# Side-chain swaps in a minibinder against ribosome-recycling factor

The target is ribosome-recycling factor from Wolinella succinogenes.

Target sequence: MELNEVYQYTKEHMEKTIDAMKRDFATLRTGKVSTAIVEPIRVDYYGTPTPLSQVGSVIASDATTLVISPWEKNLLKGIEKAIQEANIGVNPNNDGDVIKLFFPPMTSEQRKEIAKDAKALGEKAKVAVRNIRKESNDKIKKLEKDKLITEDQSKKAHDEVQKYTDDYVKKIDDMVKSKEEEILKV

Starting minibinder: SRRLREALRRFERFLEIAARFLRAIADRLRAAGGSKEETLDTLRQFRENVPHFIAYGEGMIREVLEAAQ

This is the structural model for those sequences.
């Protein structure tokens, strides 16, 4: 393993850590209603249990409202009944044209708890970045021990790995701060 | 014909639903105000709905064409 391969290893794995944190952020409750809430619901469509998404349009029209527009108006009562039986925490509003689901907004306290979770995910990512630094430094030590690099090259390489570490830790902190601000925004 | 008029009425409702869906997507993108999370969520909703609109719309076109014979 050459010194440039150590740098590539460091950068690649620290970038994978960023990607993993982004996936973890996607698991956080956003306080916005999602069409996923009604995804398990099945409606009787001419004798066949059918997903709601196949019998009409399903969209989150805003942060607290789902709108279900059935292709056929004669499905409205069946859809309303299926939603009531699913017991998702809201009563469907059937206006004779569409079904609307109005969800209460997330409280300030609930948003604060989600923001704490985002910060914890950032701390997990920083630990992973620091572990990658340790692994990269061990690789540099082996290159020096095997006399594949000089003592001066080894010292410079450790500084470079530390610079990557600092850059990615700062990137993580900035991303967490941005996420916290999005979560706490009404 | 009566059969054709009924098929067209069902197709018109489908088009009305599609127009409202497209308007809602456009309104959400405008409301996102450059937010990355809001934009990606809106695009995901669009992506989830489009295949269903296409499948149902093609069925409605077939019904209209059959009724026109």
């Amino acid at each position: 393993m050459e010194l440039n391969e150590v740098y590539q290893y460091t950068k690649e794995h620290m970038e994978k850590t960023i990607d993993a944190m982004k996936r973890d952020f996607a698991t956080l409750r956003t306080g916005k209603v999602s069409t996923a809430i009604v995804e398990p619901i099945r409606v009787d469509y001419y004798g066949t249990p059918t997903p709601l998404s196949q019998v009409g349009s399903v969209i989150a029209s805003d942060a607290t409202t789902l709108v279900i527009s059935p292709w056929e108006k004669n499905l409205l009562k069946g859809i309303e009944k299926a939603i009531q039986e699913a017991n998702i925490g809201v009563n469907p509003n059937n206006d004779g044209d569409v079904i609307k689901l109005f969800f209460p907004p997330m409280t300030s306290e609930q948003r604060k708890e989600i923001a704490k979770d985002a910060k914890a995910l950032g701390e997990k990512a920083k630990v992973a970045v620091r572990n990658i630094r340790k692994e990269s430094n061990d690789k540099i030590k082996k290159l020096e021990k095997d006399k594949l690099i000089t003592e001066d090259q080894s010292k410079k390489a450790h500084d470079e790995v530390q610079k990557y570490t600092d850059d990615y830790v700062k990137k993580i902190d900035d991303m967490v701060k941005s996420k916290e601000e999005e979560i706490l925004k009404v | 014909s009566r059969r054709l008029r009924e098929a067209l009425r069902r197709f018109e409702r489908f088009l009305e639903i599609a127009a409202r869906f497209l308007r809602a997507i456009a309104d959400r993108l405008r409301a996102a105000g450059g937010s990355k999370e809001e934009t990606l969520d809106t695009l995901r909703q669009f992506r989830e709905n489009v295949p269903h609109f296409i499948a149902y719309g093609e069925g409605m076109i077939r019904e209209v064409l059959e009724a026109a014979q």

Every structure and every effect on binding described here is computed, not measured.

Trial 1. I17G, in the binder's first helix, makes predicted binding far stronger. Ile17 rests against the target's Ser69 and Trp71, whereas glycine only grazes Pro70 and Trp71. The binder shifts: its Arg10 reaches target Tyr45, Tyr46 and Glu72, while its Arg13 gives up backbone hydrogen bonds and escapes the like charge of target Lys73. Removing the side chain probably lets the helix settle into a better position. This variant becomes the working design.

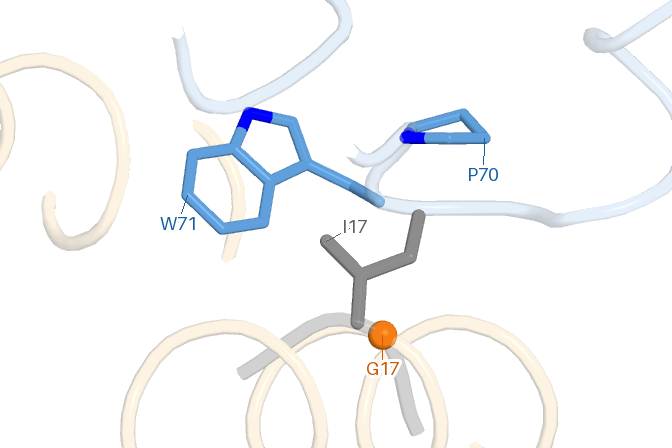
I17G near target Pro70 and Trp71, with the old binder laid onto the new pose; the old side chain is gray, the new residue orange and the target's residues blue. These views use one predicted model apiece and draw its polar contacts as dashes; the description keeps to bonds found in a majority of the models.

Trial 2. N49Q, in the second helix, is expected to hurt. Asn49 touches target Ser57 and hydrogen-bonds to the backbone of Val58. Glutamine keeps both interactions and adds packing against Val58 and Ile59, so the contacts do not explain the decline. The longer amide may fit less comfortably, and Asn49 stays.

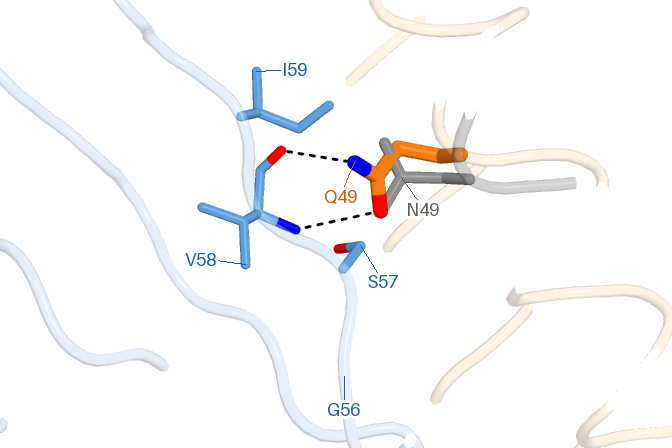
N49Q beside target Gly56, Ser57, Val58 and Ile59.

Trial 3. F53M, also in the second helix, is favored by the calculation. Both side chains lie against target Trp71. A flexible methionine may mold itself to the indole ring better than a rigid phenylalanine does. Met53 joins the working design.

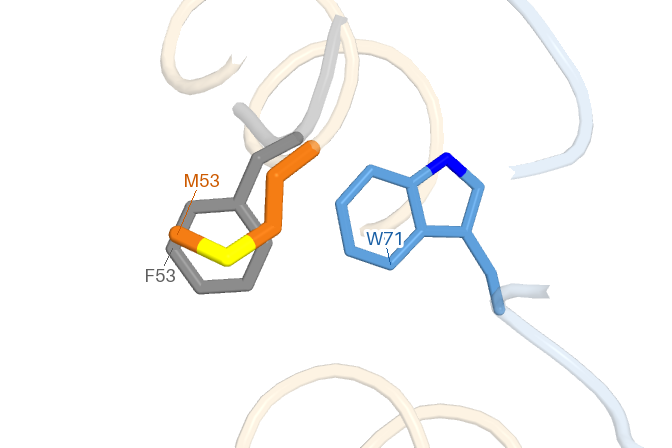
F53M next to target Trp71.

Trial 4. M53L ranks slightly lower than the working design. Leucine is also hydrophobic and still meets target Trp71, though binder Arg28 loses its packing against target Ser61. Branching may make leucine a little less adaptable to the ring, so Met53 is retained.

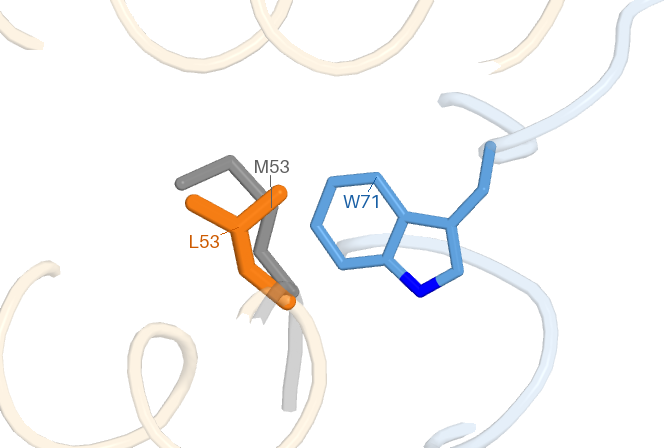
M53L next to target Trp71.

Trial 5. With R13S/N49Q, predicted binding is weaker. In the first helix, Arg13 forms a salt bridge with target Glu72 and a hydrogen bond to Asn74; serine still touches Glu72 but bonds to the backbone of Lys73 instead. Binder Gln49 keeps the contacts of Asn49. Since N49Q is disfavored alone, it may be responsible here, but the effect of serine is not isolated. Neither swap is kept.

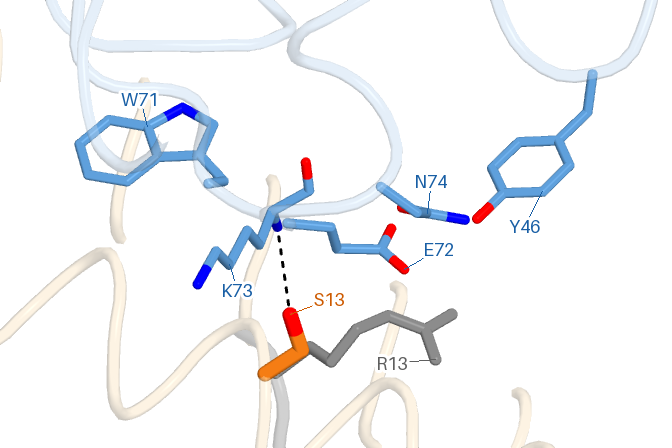
R13S among target Tyr46, Trp71, Glu72, Lys73 and Asn74.

Trial 6. R20Y, in the first helix, leaves predicted binding about the same. Arg20 hydrogen-bonds to the backbone of target Pro70 but sits near the positive Lys73. Tyrosine loses both the bond and the repulsion, and leans on target Val98. These changes plausibly cancel, and the working design keeps Arg20.

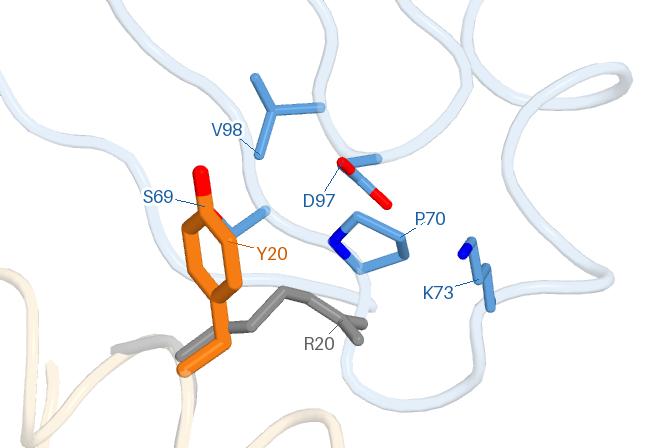
R20Y with target Pro70, Lys73, Asp97 and Val98.

Trial 7. R13S/R28M is expected to help slightly. Ser13 again trades the arginine's contacts with target Glu72 and Asn74 for a hydrogen bond to the Lys73 backbone. Farther along the first helix, Arg28 bonds to the backbone of target Ala60 and Ser61; methionine gives up those bonds, stays against Ser61 and adds hydrophobic contact with Ile59. Binder Arg20 also leaves target Pro70 to pair with Asp97 and touch Val98. Neither swap can take the credit alone, and both enter the working design.

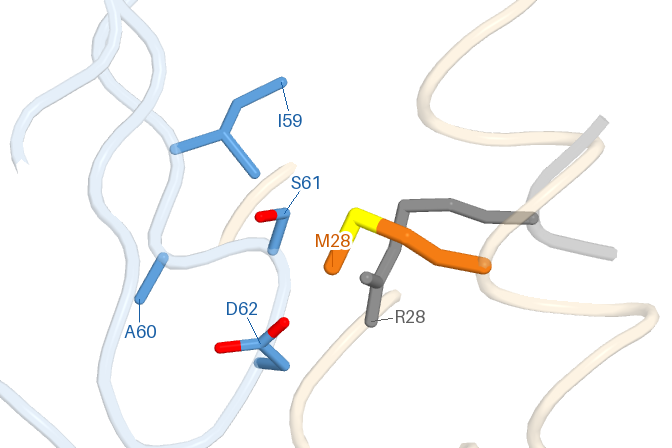
R28M beside target Ile59, Ala60, Ser61 and Asp62.

Trial 8. S13Q makes no appreciable difference to the ranking. Glutamine preserves the serine's hydrogen bond to the backbone of target Lys73 and also brushes Glu72. The position seems to accept either a short or a longer polar side chain able to make that bond. Ser13 remains.

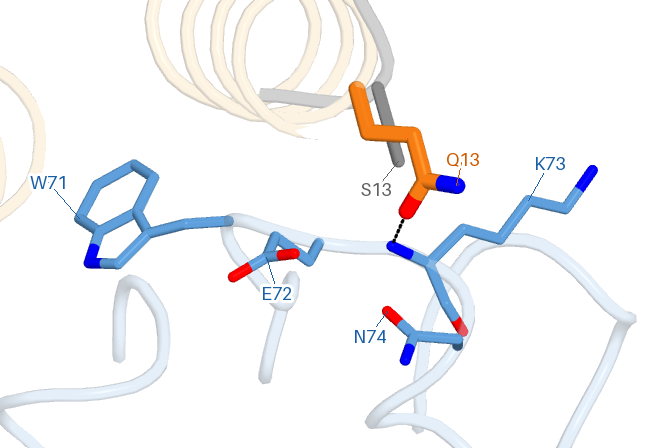
S13Q near target Trp71, Glu72, Lys73 and Asn74.

Trial 9. F21W is expected to give a weaker binder. From the first helix, Phe21 spans target Ser57, Ile59 and Trp71. Tryptophan adds a hydrogen bond to Ser57 but lets go of Ile59, and binder Ser13 and Arg20 lose their polar links to target Lys73 and Asp97. The larger ring probably disturbs how the helix sits, and the swap is dropped.

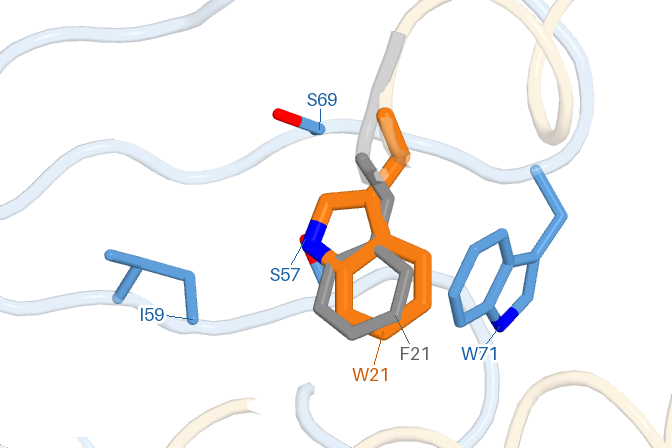
F21W with target Ser57, Ile59, Ser69 and Trp71.

Trial 10. A24R/M53F is strongly disfavored by the calculation. Ala24, in the first helix, only just reaches target Ile59, while arginine presses against Ile59 and Val67. Binder Phe53 meets target Trp71 as methionine does, and binder Arg20 leaves target Asp97 and Val98. A bulky, charged group on a hydrophobic patch is a likely cost, but the pair also undoes the favorable swap of trial 3, so the blame cannot be divided. Ala24 and Met53 stay.

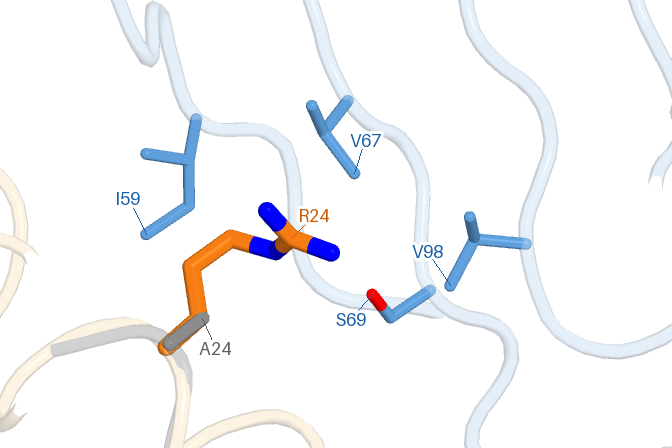
A24R among target Ile59, Val67, Ser69 and Val98.

Trial 11. M28Y ranks about level with the working design. Tyrosine covers target Ile59 and Ser61 just as methionine does, which suggests there is room for a ring. Elsewhere, binder Glu37 gains a salt bridge to target Lys185 as binder Arg20 loses its own to Asp97. Met28 is kept.

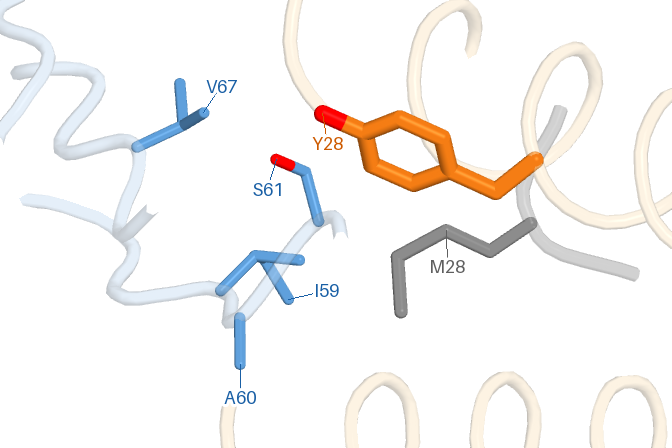
M28Y beside target Ile59, Ala60, Ser61 and Val67.

Trial 12. M28S/D41I is expected neither to help nor to hurt. Serine loses the methionine's hold on target Ile59 and Ser61 and finds no lasting partner. In the second helix, Asp41 forms a salt bridge with target Lys32, which isoleucine replaces with nonpolar contact. Either both positions are tolerant or the effects offset each other. The working design is unchanged.

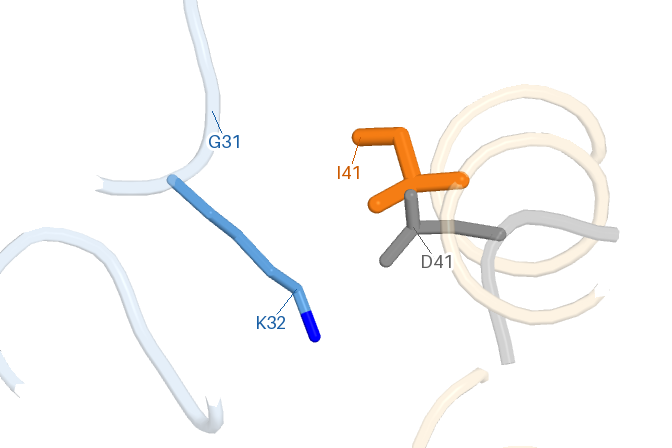
D41I near target Gly31 and Lys32.

Trial 13. R10W, in the first helix, weakens predicted binding. Arg10 hydrogen-bonds to target Tyr45 and Tyr46 and forms a salt bridge with Glu72. Tryptophan offers hydrogen bonds to Tyr46 and Glu72, but loses Tyr45 and the charge pairing. Arginine's positive, multi-pronged head group appears better suited to this cluster, and it stays.

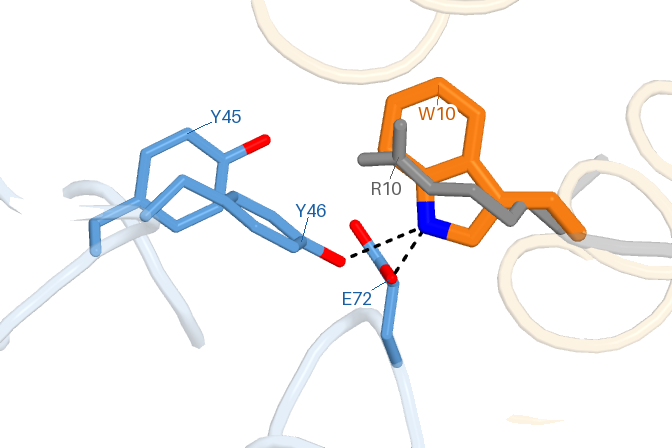
R10W with target Tyr45, Tyr46 and Glu72.

Trial 14. After H52K, in the second helix, predicted binding is essentially unchanged. Histidine lies against target Ser53, and lysine keeps that contact while adding a hydrogen bond. Such a bond may bring little if it merely replaces one to water. The swap is not carried forward.

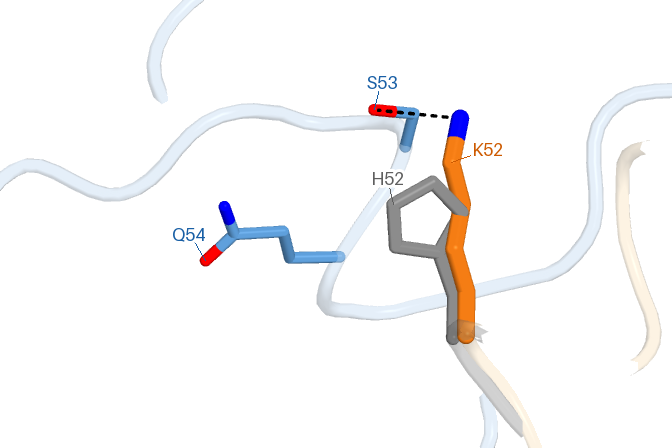
H52K beside target Ser53 and Gln54.

The best design overall comes from trial 7 and carries R13S/I17G/R28M/F53M. It ranks far higher than the start, and its interface is predicted with confidence.

Final minibinder: SRRLREALRRFESFLEGAARFLRAIADMLRAAGGSKEETLDTLRQFRENVPHMIAYGEGMIREVLEAAQ

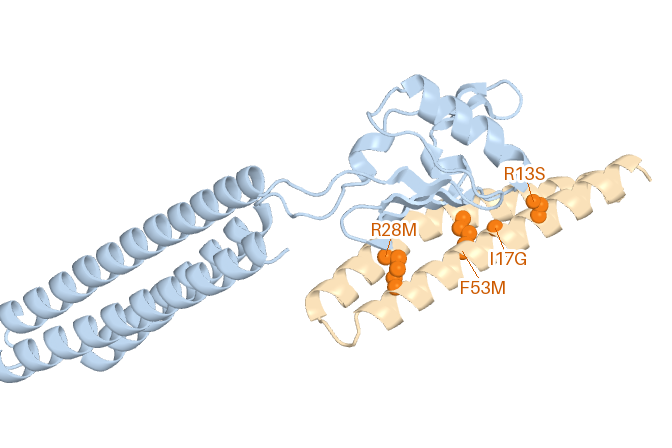
The whole final complex, with the target pale blue, the binder pale orange and the side chains that differ from the start as orange spheres.

The predictions favor a binder that fits closely around the target's Trp71 and the strand from Ser57 to Ala60. Glycine in place of isoleucine at binder position 17 brings the largest gain, apparently by making room. Nearby, the calculation prefers phenylalanine to tryptophan at 21, and flexible methionine at 53 to phenylalanine or, narrowly, leucine. Binder Phe14 and Tyr56 also contact target Trp71, and binder Ile25 and Gln45 meet target Ile59, though no trial tests these positions.

Around this core, the predictions favor arginine at binder position 10, facing target Tyr45, Tyr46 and Glu72, and the short amide of asparagine at 49, bonded to the target's Val58 backbone. Other binder positions are more forgiving: 13 accepts serine or glutamine, 20 arginine or tyrosine, 28 methionine or tyrosine, and 52 histidine or lysine. The changes to avoid are added bulk at 17 or 21, a longer amide at 49, tryptophan at 10 and probably a large charged residue at 24. On this surface, predicted binding seems to depend more on fit than on extra contacts.